# Designing a minibinder against a Nonlabens carboxypeptidase family protein

The target is a carboxypeptidase family protein from Nonlabens.

Target sequence: MKFSTLFVLTLTFLSLWRCASDVDDVEVNGVVLDGKTNLPVHNATINMECWYYGNSPDESYEGSVIKSVKTNRDGTYQLTFSKGAFLSFTINAYTYEDQDFGEYVNTEEVNLTTRLK

Starting binder sequence: QPFDEEMVETMRMIVSEMVEVIRENGELTHKQLSKVFKRVRKKVPHVQPDLWRDIVFFMFMLYMKAKRKGGVTVEAVEAEFEKMLRENQ

In silico complex, binder last:
């Protein structure tokens, strides 16, 4: 058996196994803006649930952690999670309708810009 | 972007199993939802991993919306799914 043939079969087999994985030490840096004026929305409440796969072999989320924070005067906020793959969040802000959002976690630093209607 | 036929078909399978679990147990917890995904994933091995990730994403969004609106009932799941399809046609 030639070396290249065995190596190719091994790599092909491994590449067919796409495992769901979490990102460790997730830092979410976000800003909330008014969708019409693009001005920052102060004192908006972010309710964020960070879902993680854990050791799930079936590529579904095993559990979550939920955290809340209010936006600063410049509309910014920060939340951290020890691990995750998906963010489900709501933003509650005076005079705006409640809105639901979802975002994949693909990197340790998640930068979000959200415009409220 | 509209959902393609394969995605919708797989989502319908997931919703059907979610409804069955609710009817049998009176509730659908996150752990039960994970088992639904496990069972359906085995039935659709041809679904590409990236598409499956998107399916799970939208089904978890559906589950979370139902939960926030007072509970994961058959009515809530079906209503949220119909809304999701209308909005992503």
């Amino acid at each position: 058996m030639k070396f290249s043939t065995l190596f190719v079969l091994t790599l092909t087999f491994l590449s067919l196994w796409r495992c769901a994985s979490d990102v460790d030490d997730v830092e979410v840096n976000g800003v909330v803006l008014d969708g019409k004026t693009n001005l920052p929305v102060h004192n908006a409440t972010i309710n964020m649930e960070c879902w993680y796969y854990g050791n799930s072999p079936d590529e579904s989320y095993e559990g979550s952690v939920i955290k809340s924070v209010k936006t600063n005067r410049d509309g910014t906020y920060q939340l951290t999670f020890s691990k995750g793959a998906f963010l489900s969040f709501t933003i509650n802000a005076y005079t705006y309708e409640d809105q639901d959002f979802g975002e994949y976690v693909n990197t340790e630093e998640v930068n979000l810009t959200t415009r409220l209607k | 972007q509209p959902f393609d036929e394969e995605m919708v078909e797989t989502m319908r399978m997931i919703v059907s199993e979610m409804v069955e679990v609710i009817r049998e147990n009176g509730e659908l917890t996150h752990k039960q939802l994970s088992k639904v995904f496990k069972r359906v994933r085995k039935k659709v091995p041809h679904v590409q991993p990236d598409l499956w990730r998107d399916i799970v994403f939208f089904m978890f969004m559906l589950y979370m919306k139902a939960k926030r609106k007072g509970g994961v009932t058959v009515e809530a799941v079906e209503a949220e799914f119909e809304k999701m399809l209308r909005e992503n046609q």

All structures here are computer models of binder and target together, so every contact and outcome is predicted rather than measured.

1. Would R68->H be considered an affinity-maturing mutation? In the starting binder, the first parent sequence, R68 on helix 3 rests against target T90 and forms a salt bridge with target D100. No, predicted affinity stays flat, and the parent sequence is kept. Histidine touches both residues and hydrogen bonds to target D100, which may make up for the lost bridge.

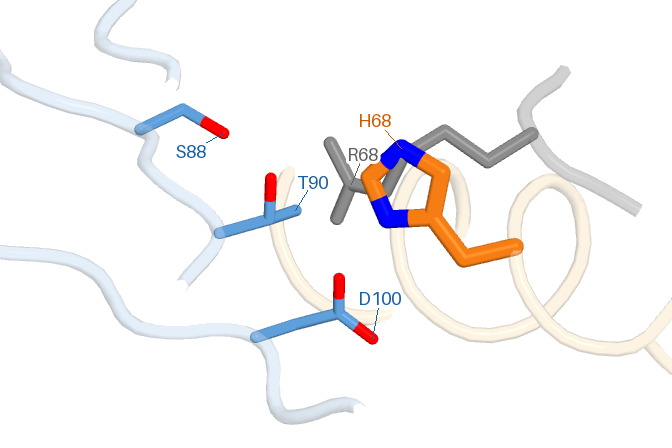
R68->H near target S88, T90 and D100, with the old side chain gray, the new one orange and target residues blue. These views use one predicted model apiece and draw its polar contacts as dashes; only those that persist from model to model count as bonds in the text.

2. Would the W52->K candidate outcompete the parent sequence for the target? Binder W52, on helix 3, lies against target E59. No, it would be expected to lose. It has no reliably modelled placement on the target. Although lysine could pair with glutamate, a flexible charged chain may be a poor substitute for the broad indole ring.

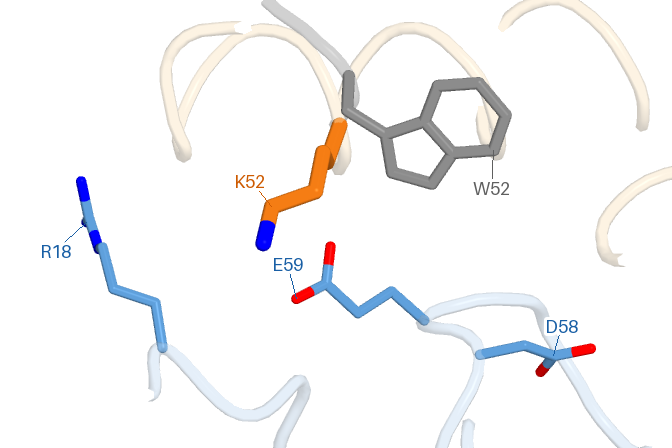
W52->K overlaid on the parent pose, near target R18, D58 and E59.

3. Does F57->H weaken the interaction between binder and target? Binder F57, on helix 3, covers the target's strand residues F86, G102, E103 and Y104. Yes, the predicted interaction weakens. The new contacts are uncertain, but a smaller, more polar ring probably suits this partly aromatic patch less well.

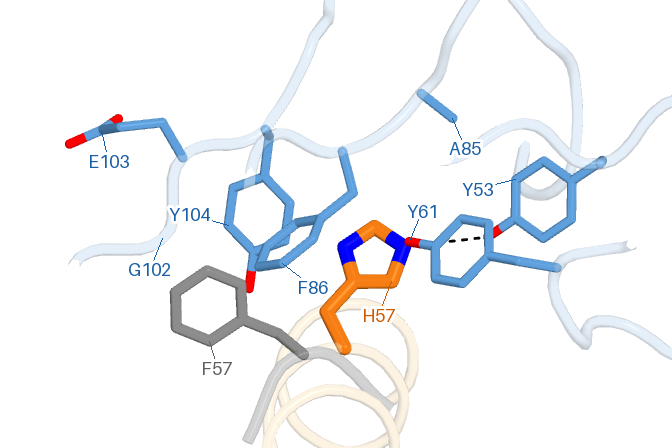
F57->H beside target F86, G102, E103 and Y104.

4. Can you tell whether R53->A improves or worsens binding? Binder R53, on helix 3, leans on target Y104. It worsens predicted binding. The model settles on no clear arrangement, perhaps because alanine lacks the reach and flat charged tip that let arginine lie along an aromatic ring.

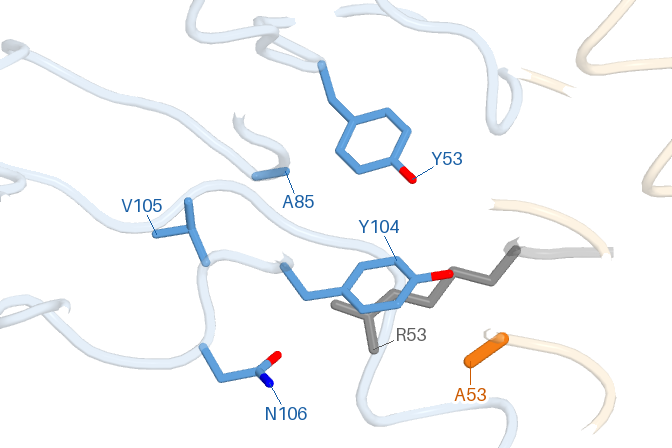
R53->A near target Y104, V105 and N106.

5. Would D50->R/W52->F count as an affinity-maturing change? On binder helix 3, D50 has no consistent partner, while W52 meets target E59. No, it erodes predicted affinity. The binding geometry is unresolved. Phenylalanine may lack the size or hydrogen-bond donor needed at position 52, though the charge reversal at 50 could also be responsible.

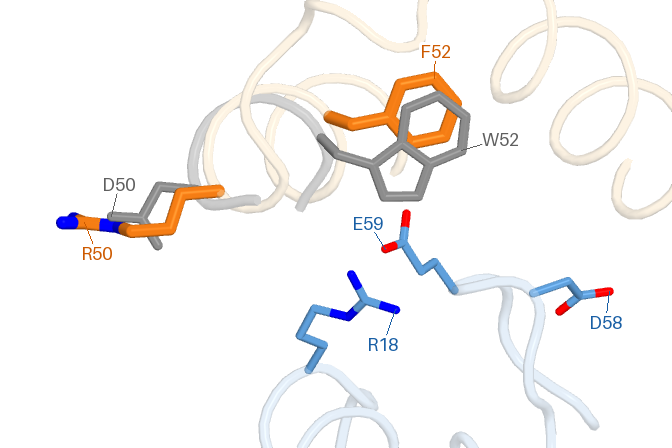
D50->R/W52->F with target R18, D58 and E59.

6. Would the D54->L/M64->W candidate outcompete the parent sequence? On binder helix 3, D54 hydrogen bonds to target Y104 and M64 touches target E49. No, the prediction is that it would lose. No dependable complex emerges. Leucine cannot make that hydrogen bond and tryptophan may crowd its site, but the two effects cannot be separated.

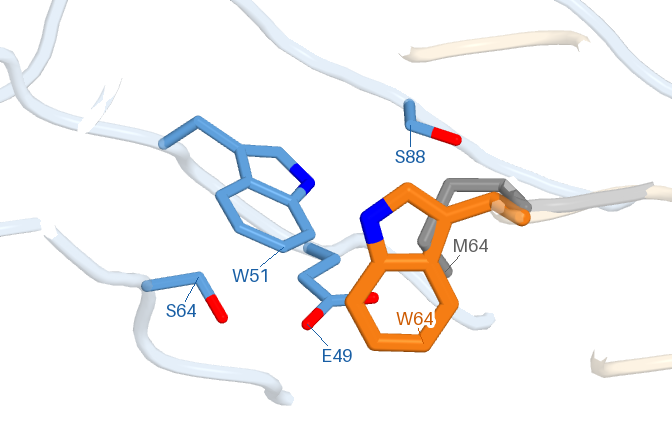
M64->W overlaid on the parent pose, near target E49, W51 and S88.

7. Does R53->L/R68->K weaken the interaction? Binder R53 contacts target Y104, and binder R68 reaches target T90 and D100. Yes, the computed interaction is weaker. The candidate's position on the target is uncertain. Lysine preserves the charge at 68, so losing arginine at 53 is the likelier cause, given the alanine result there.

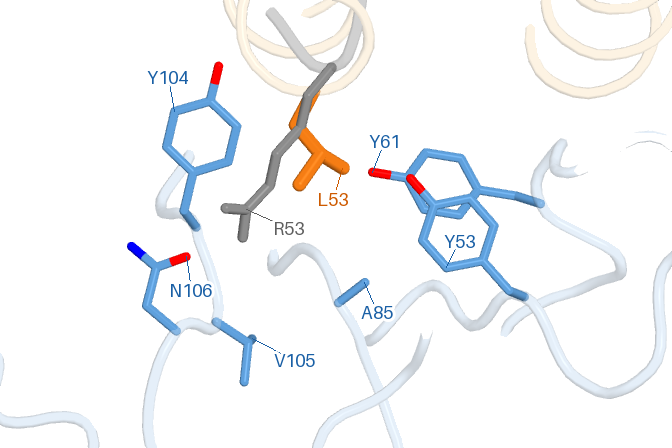
R53->L near target Y53, Y104 and N106.

8. Can you tell whether K38->R/R53->K improves or worsens binding? Binder K38, on helix 2, makes no lasting contact, while binder R53 sits against target Y104. It is predicted to worsen binding. No trustworthy pose results, even though both charges are preserved. Position 53 may need arginine's shape as well as its charge, although the mutation at 38 could contribute.

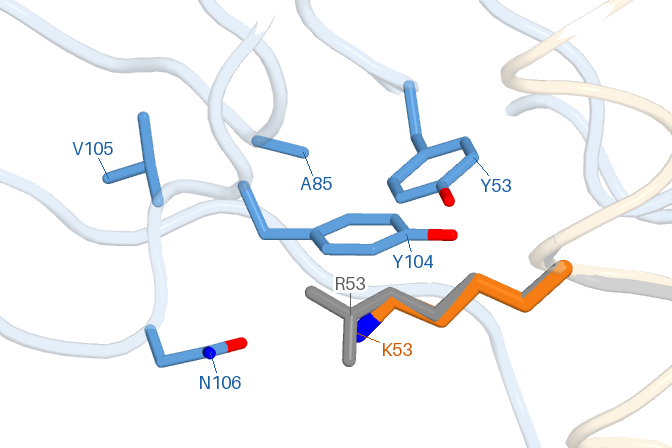
R53->K overlaid on the parent pose, near target Y104, V105 and N106.

9. Would F57->W be considered affinity-maturing? Binder F57 lies over target F86 and the strand from G102 to Y104. No, modelled affinity erodes. The new ring cannot be placed with confidence. Since histidine also fares worse, aromatic character alone seems insufficient, and the fused rings of tryptophan may be too bulky.

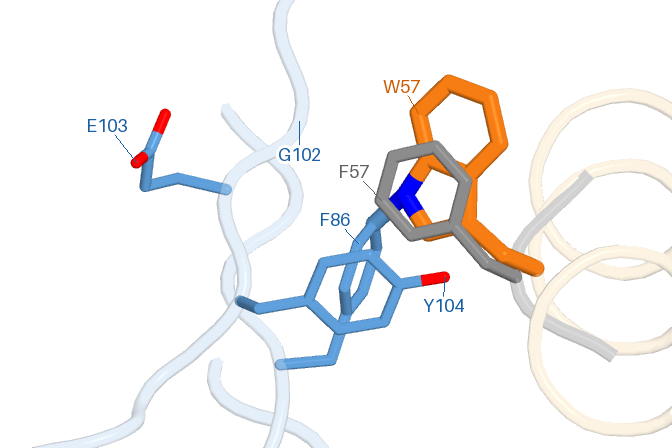
F57->W beside target F86, G102, E103 and Y104.

10. Would the R41->Y/F57->V candidate outcompete the parent sequence? Binder R41, on helix 2, only grazes target E59, while binder F57 occupies the patch around target F86. No, it would plausibly lose, according to the prediction. Its contacts remain unclear. Short, branched valine probably covers less of the patch and is less suited to a helix, but the mutation at 41 may share the blame.

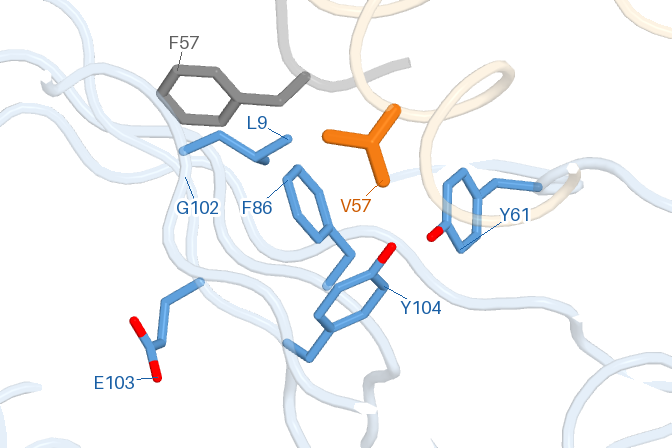
F57->V near target Y61, F86, G102 and Y104.

11. Does D50->N/F57->H weaken the interaction? Binder D50 has no regular contact, and binder F57 meets target F86 and G102 through Y104. Yes, it weakens in the model. As with histidine alone, no convincing pose appears, suggesting that removing the charge at 50 cannot compensate for losing the phenyl ring.

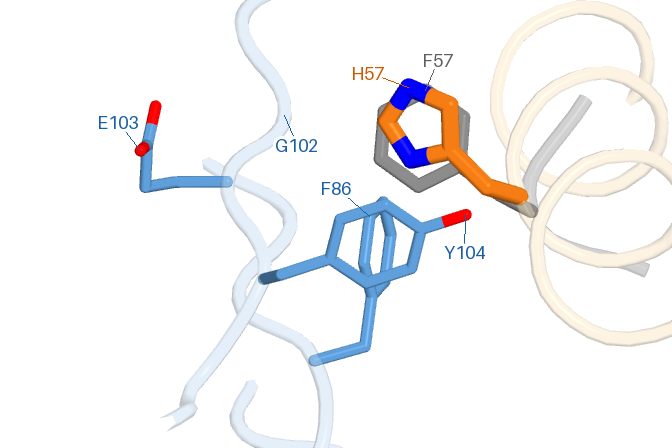
F57->H with target F86, G102, E103 and Y104.

12. Can you tell whether K65->D improves or worsens binding? Binder K65, on helix 3, rests against target D100. It worsens computed binding. The bound arrangement is in doubt, but repulsion is a reasonable explanation, since the mutation puts one carboxylate beside another.

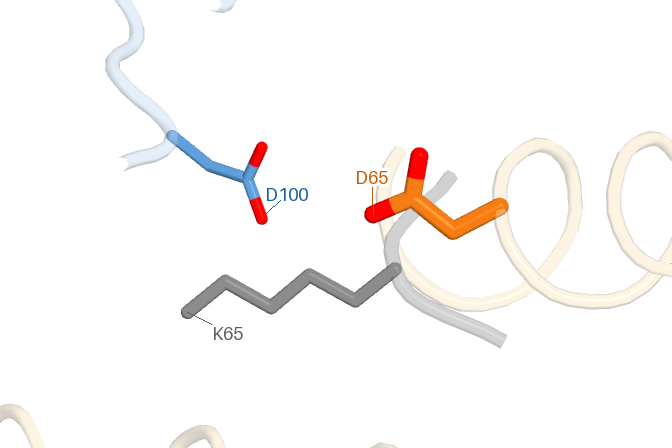
K65->D beside target D100.

13. Would F57->Y/K67->R count as an affinity-maturing change? Binder F57 covers target F86 and G102 through Y104, while binder K67, further along helix 3, has no consistent partner. Yes, predicted affinity matures by a large margin, and this candidate becomes the parent sequence. Binder Y57 stays on target F86, G102 and Y104 and adds a hydrogen bond to the G102 backbone. Binder R67 forms a salt bridge with target E49 and lies against target W51, a combination suited to its flat, charged tip. The binder shifts: its S34 replaces its F37 against target S60, and its D54 loses the bond to target Y104. Either mutation, or both, could account for the gain.

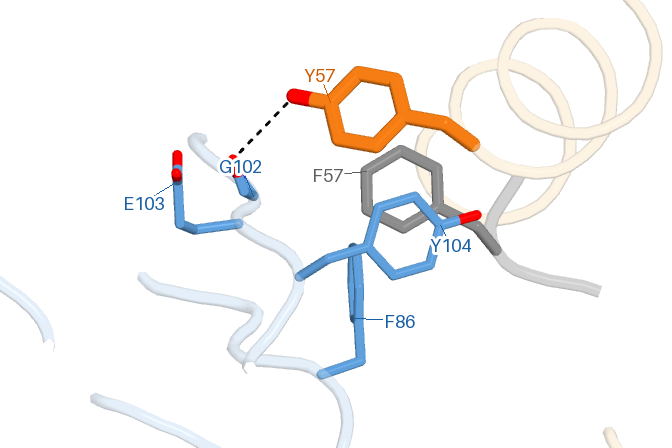
F57->Y beside target F86, G102, E103 and Y104.

14. Would the K35->A/F37->L candidate outcompete the parent sequence? Neither of these binder residues on helix 2 now holds a stable contact with the target. Yes, it is expected to win by a wide margin, and both mutations are carried forward. Binder L37 settles against target S60, while binder A35 has no regular partner. The binder moves again, and its H30 lets go of target Y61. Its S34 now hydrogen bonds to target S60 and the Y61 backbone, and its K38 to target S56. Leucine may seat the helix better against this loop, though its effect is not isolated from that of alanine.

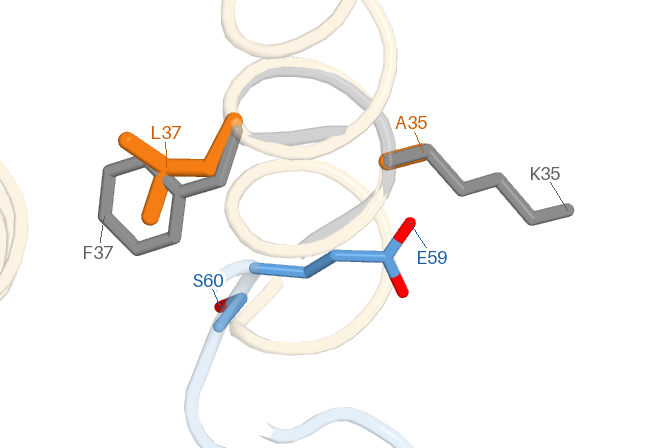
K35->A/F37->L near target E59 and S60, with the old binder overlaid on the new pose.

15. Does K38->T weaken the interaction? Binder K38 now hydrogen bonds to target S56, touches target E59 and forms a salt bridge with target E62. Yes, the predicted interaction weakens greatly, and the mutation is dropped. Threonine makes no lasting contact. As the pose changes, binder L37 leaves target S60, and binder S34 and R41 lose their bonds to the backbone of target Y61 and D58, respectively. Binder H30 regains target Y61, apparently without making up the loss. This acidic stretch seems to favor a long, positive side chain.

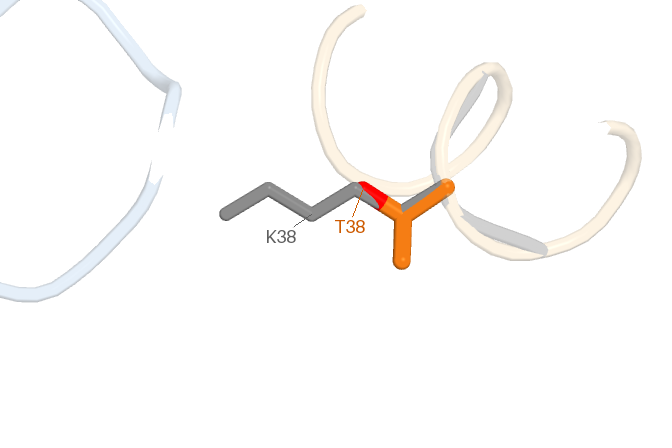
K38->T with the old binder overlaid on the new pose and no target residue near enough to draw.

16. Can you tell whether S34->E/R53->H improves or worsens binding? Binder S34 hydrogen bonds to target S60 and the Y61 backbone. Binder R53 lies on target Y104, bonds to it through its own backbone, and also bonds to target N106. It sharply worsens predicted binding, so the parent sequence stays. Binder E34 keeps the bond to target Y61 but merely touches target S60, and binder H53 rests on target Y104 without either hydrogen bond. The binder repositions, with its L37 leaving target S60 and its K38 leaving target S56 and E59. These losses probably outweigh a new salt bridge from binder K31 to target D58 and the return of binder H30 to target Y61. Either mutation could be responsible.

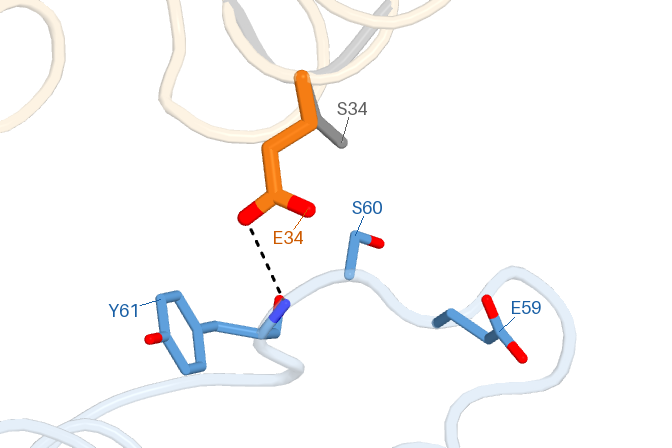
S34->E near target E59, S60 and Y61, with the old binder overlaid on the new pose.

17. Would M64->V be considered affinity-maturing? Binder M64 now sits against target W51. Yes, it matures predicted affinity, and the mutation joins the parent sequence. Valine retains target W51 and adds target S88, although binder W52 no longer rests against target D58. A compact nonpolar side chain may fit this strand surface more snugly than flexible methionine.

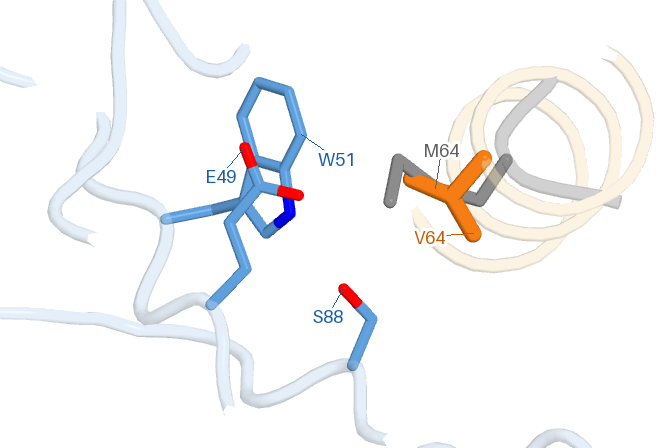
M64->V beside target E49, W51 and S88.

18. Would the Y57->F candidate outcompete the parent sequence? Binder Y57 covers target F86 and G102 through Y104 and hydrogen bonds to the G102 backbone. Plausibly not; they look evenly matched in the prediction, and tyrosine stays. Phenylalanine covers the same residues without the bond. The hydroxyl therefore seems dispensable, which points indirectly to K67->R as the main source of the gain in candidate 13.

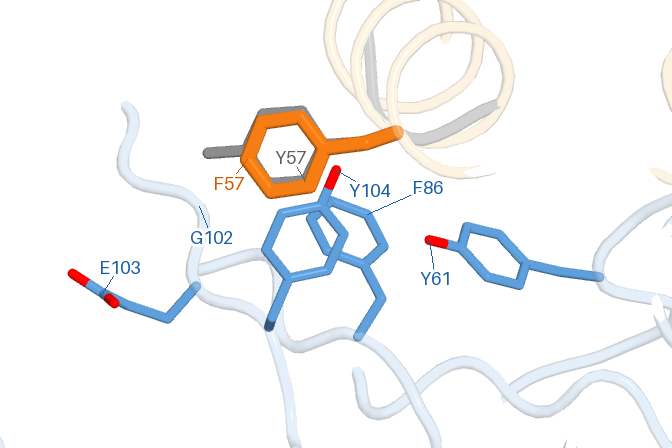
Y57->F near target Y61, F86, G102 and Y104.

The best design overall is candidate 17, which carries K35->A/F37->L/F57->Y/M64->V/K67->R. It is predicted to bind far better than the starting binder, and its interface is modelled with confidence.

Final binder sequence: QPFDEEMVETMRMIVSEMVEVIRENGELTHKQLSAVLKRVRKKVPHVQPDLWRDIVYFMFMLYVKARRKGGVTVEAVEAEFEKMLRENQ

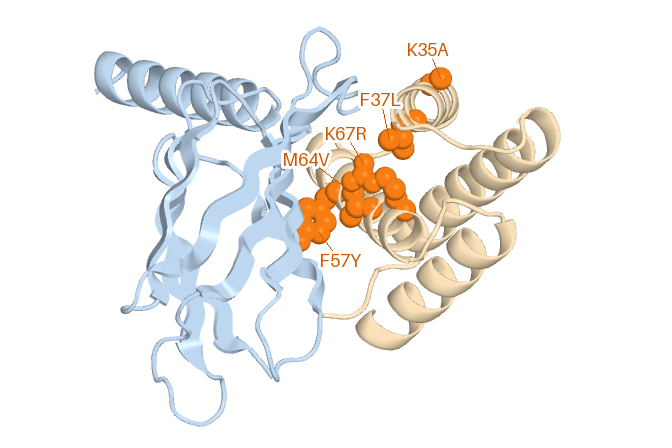
The whole final complex, with the target pale blue, the binder pale orange and side chains that differ from the start as orange spheres.

The predictions favor a binder that lays helix 3 across the target's strands. At its center they favor phenylalanine or tyrosine at 57, over target F86 and G102 through Y104. Nearby, they favor arginine at 53 for target Y104 and N106, and tryptophan at 52, which bonds to the backbone of target D58 and E59. Further along, compact valine at 64 suits target W51 and S88, and positive side chains meet the acids: binder R67 at target E49, and binder K65 and R68 at target D100. Histidine is tolerated at 68. Binder F60, M61 and Y63 add contact with the target's aromatic rings, though no candidate tests them.

On helix 2, the predictions favor serine at 34, leucine at 37 and lysine at 38 against the target loop from S56 to Y61, with only the lysine tested on its own. They disfavor histidine or tryptophan at 57, replacing binder W52 or R53, a short neutral residue at 38, and an acid at 65. Positions without a partner deserve attention too, since binder 38 and 67 both begin that way and end up in the modelled interface.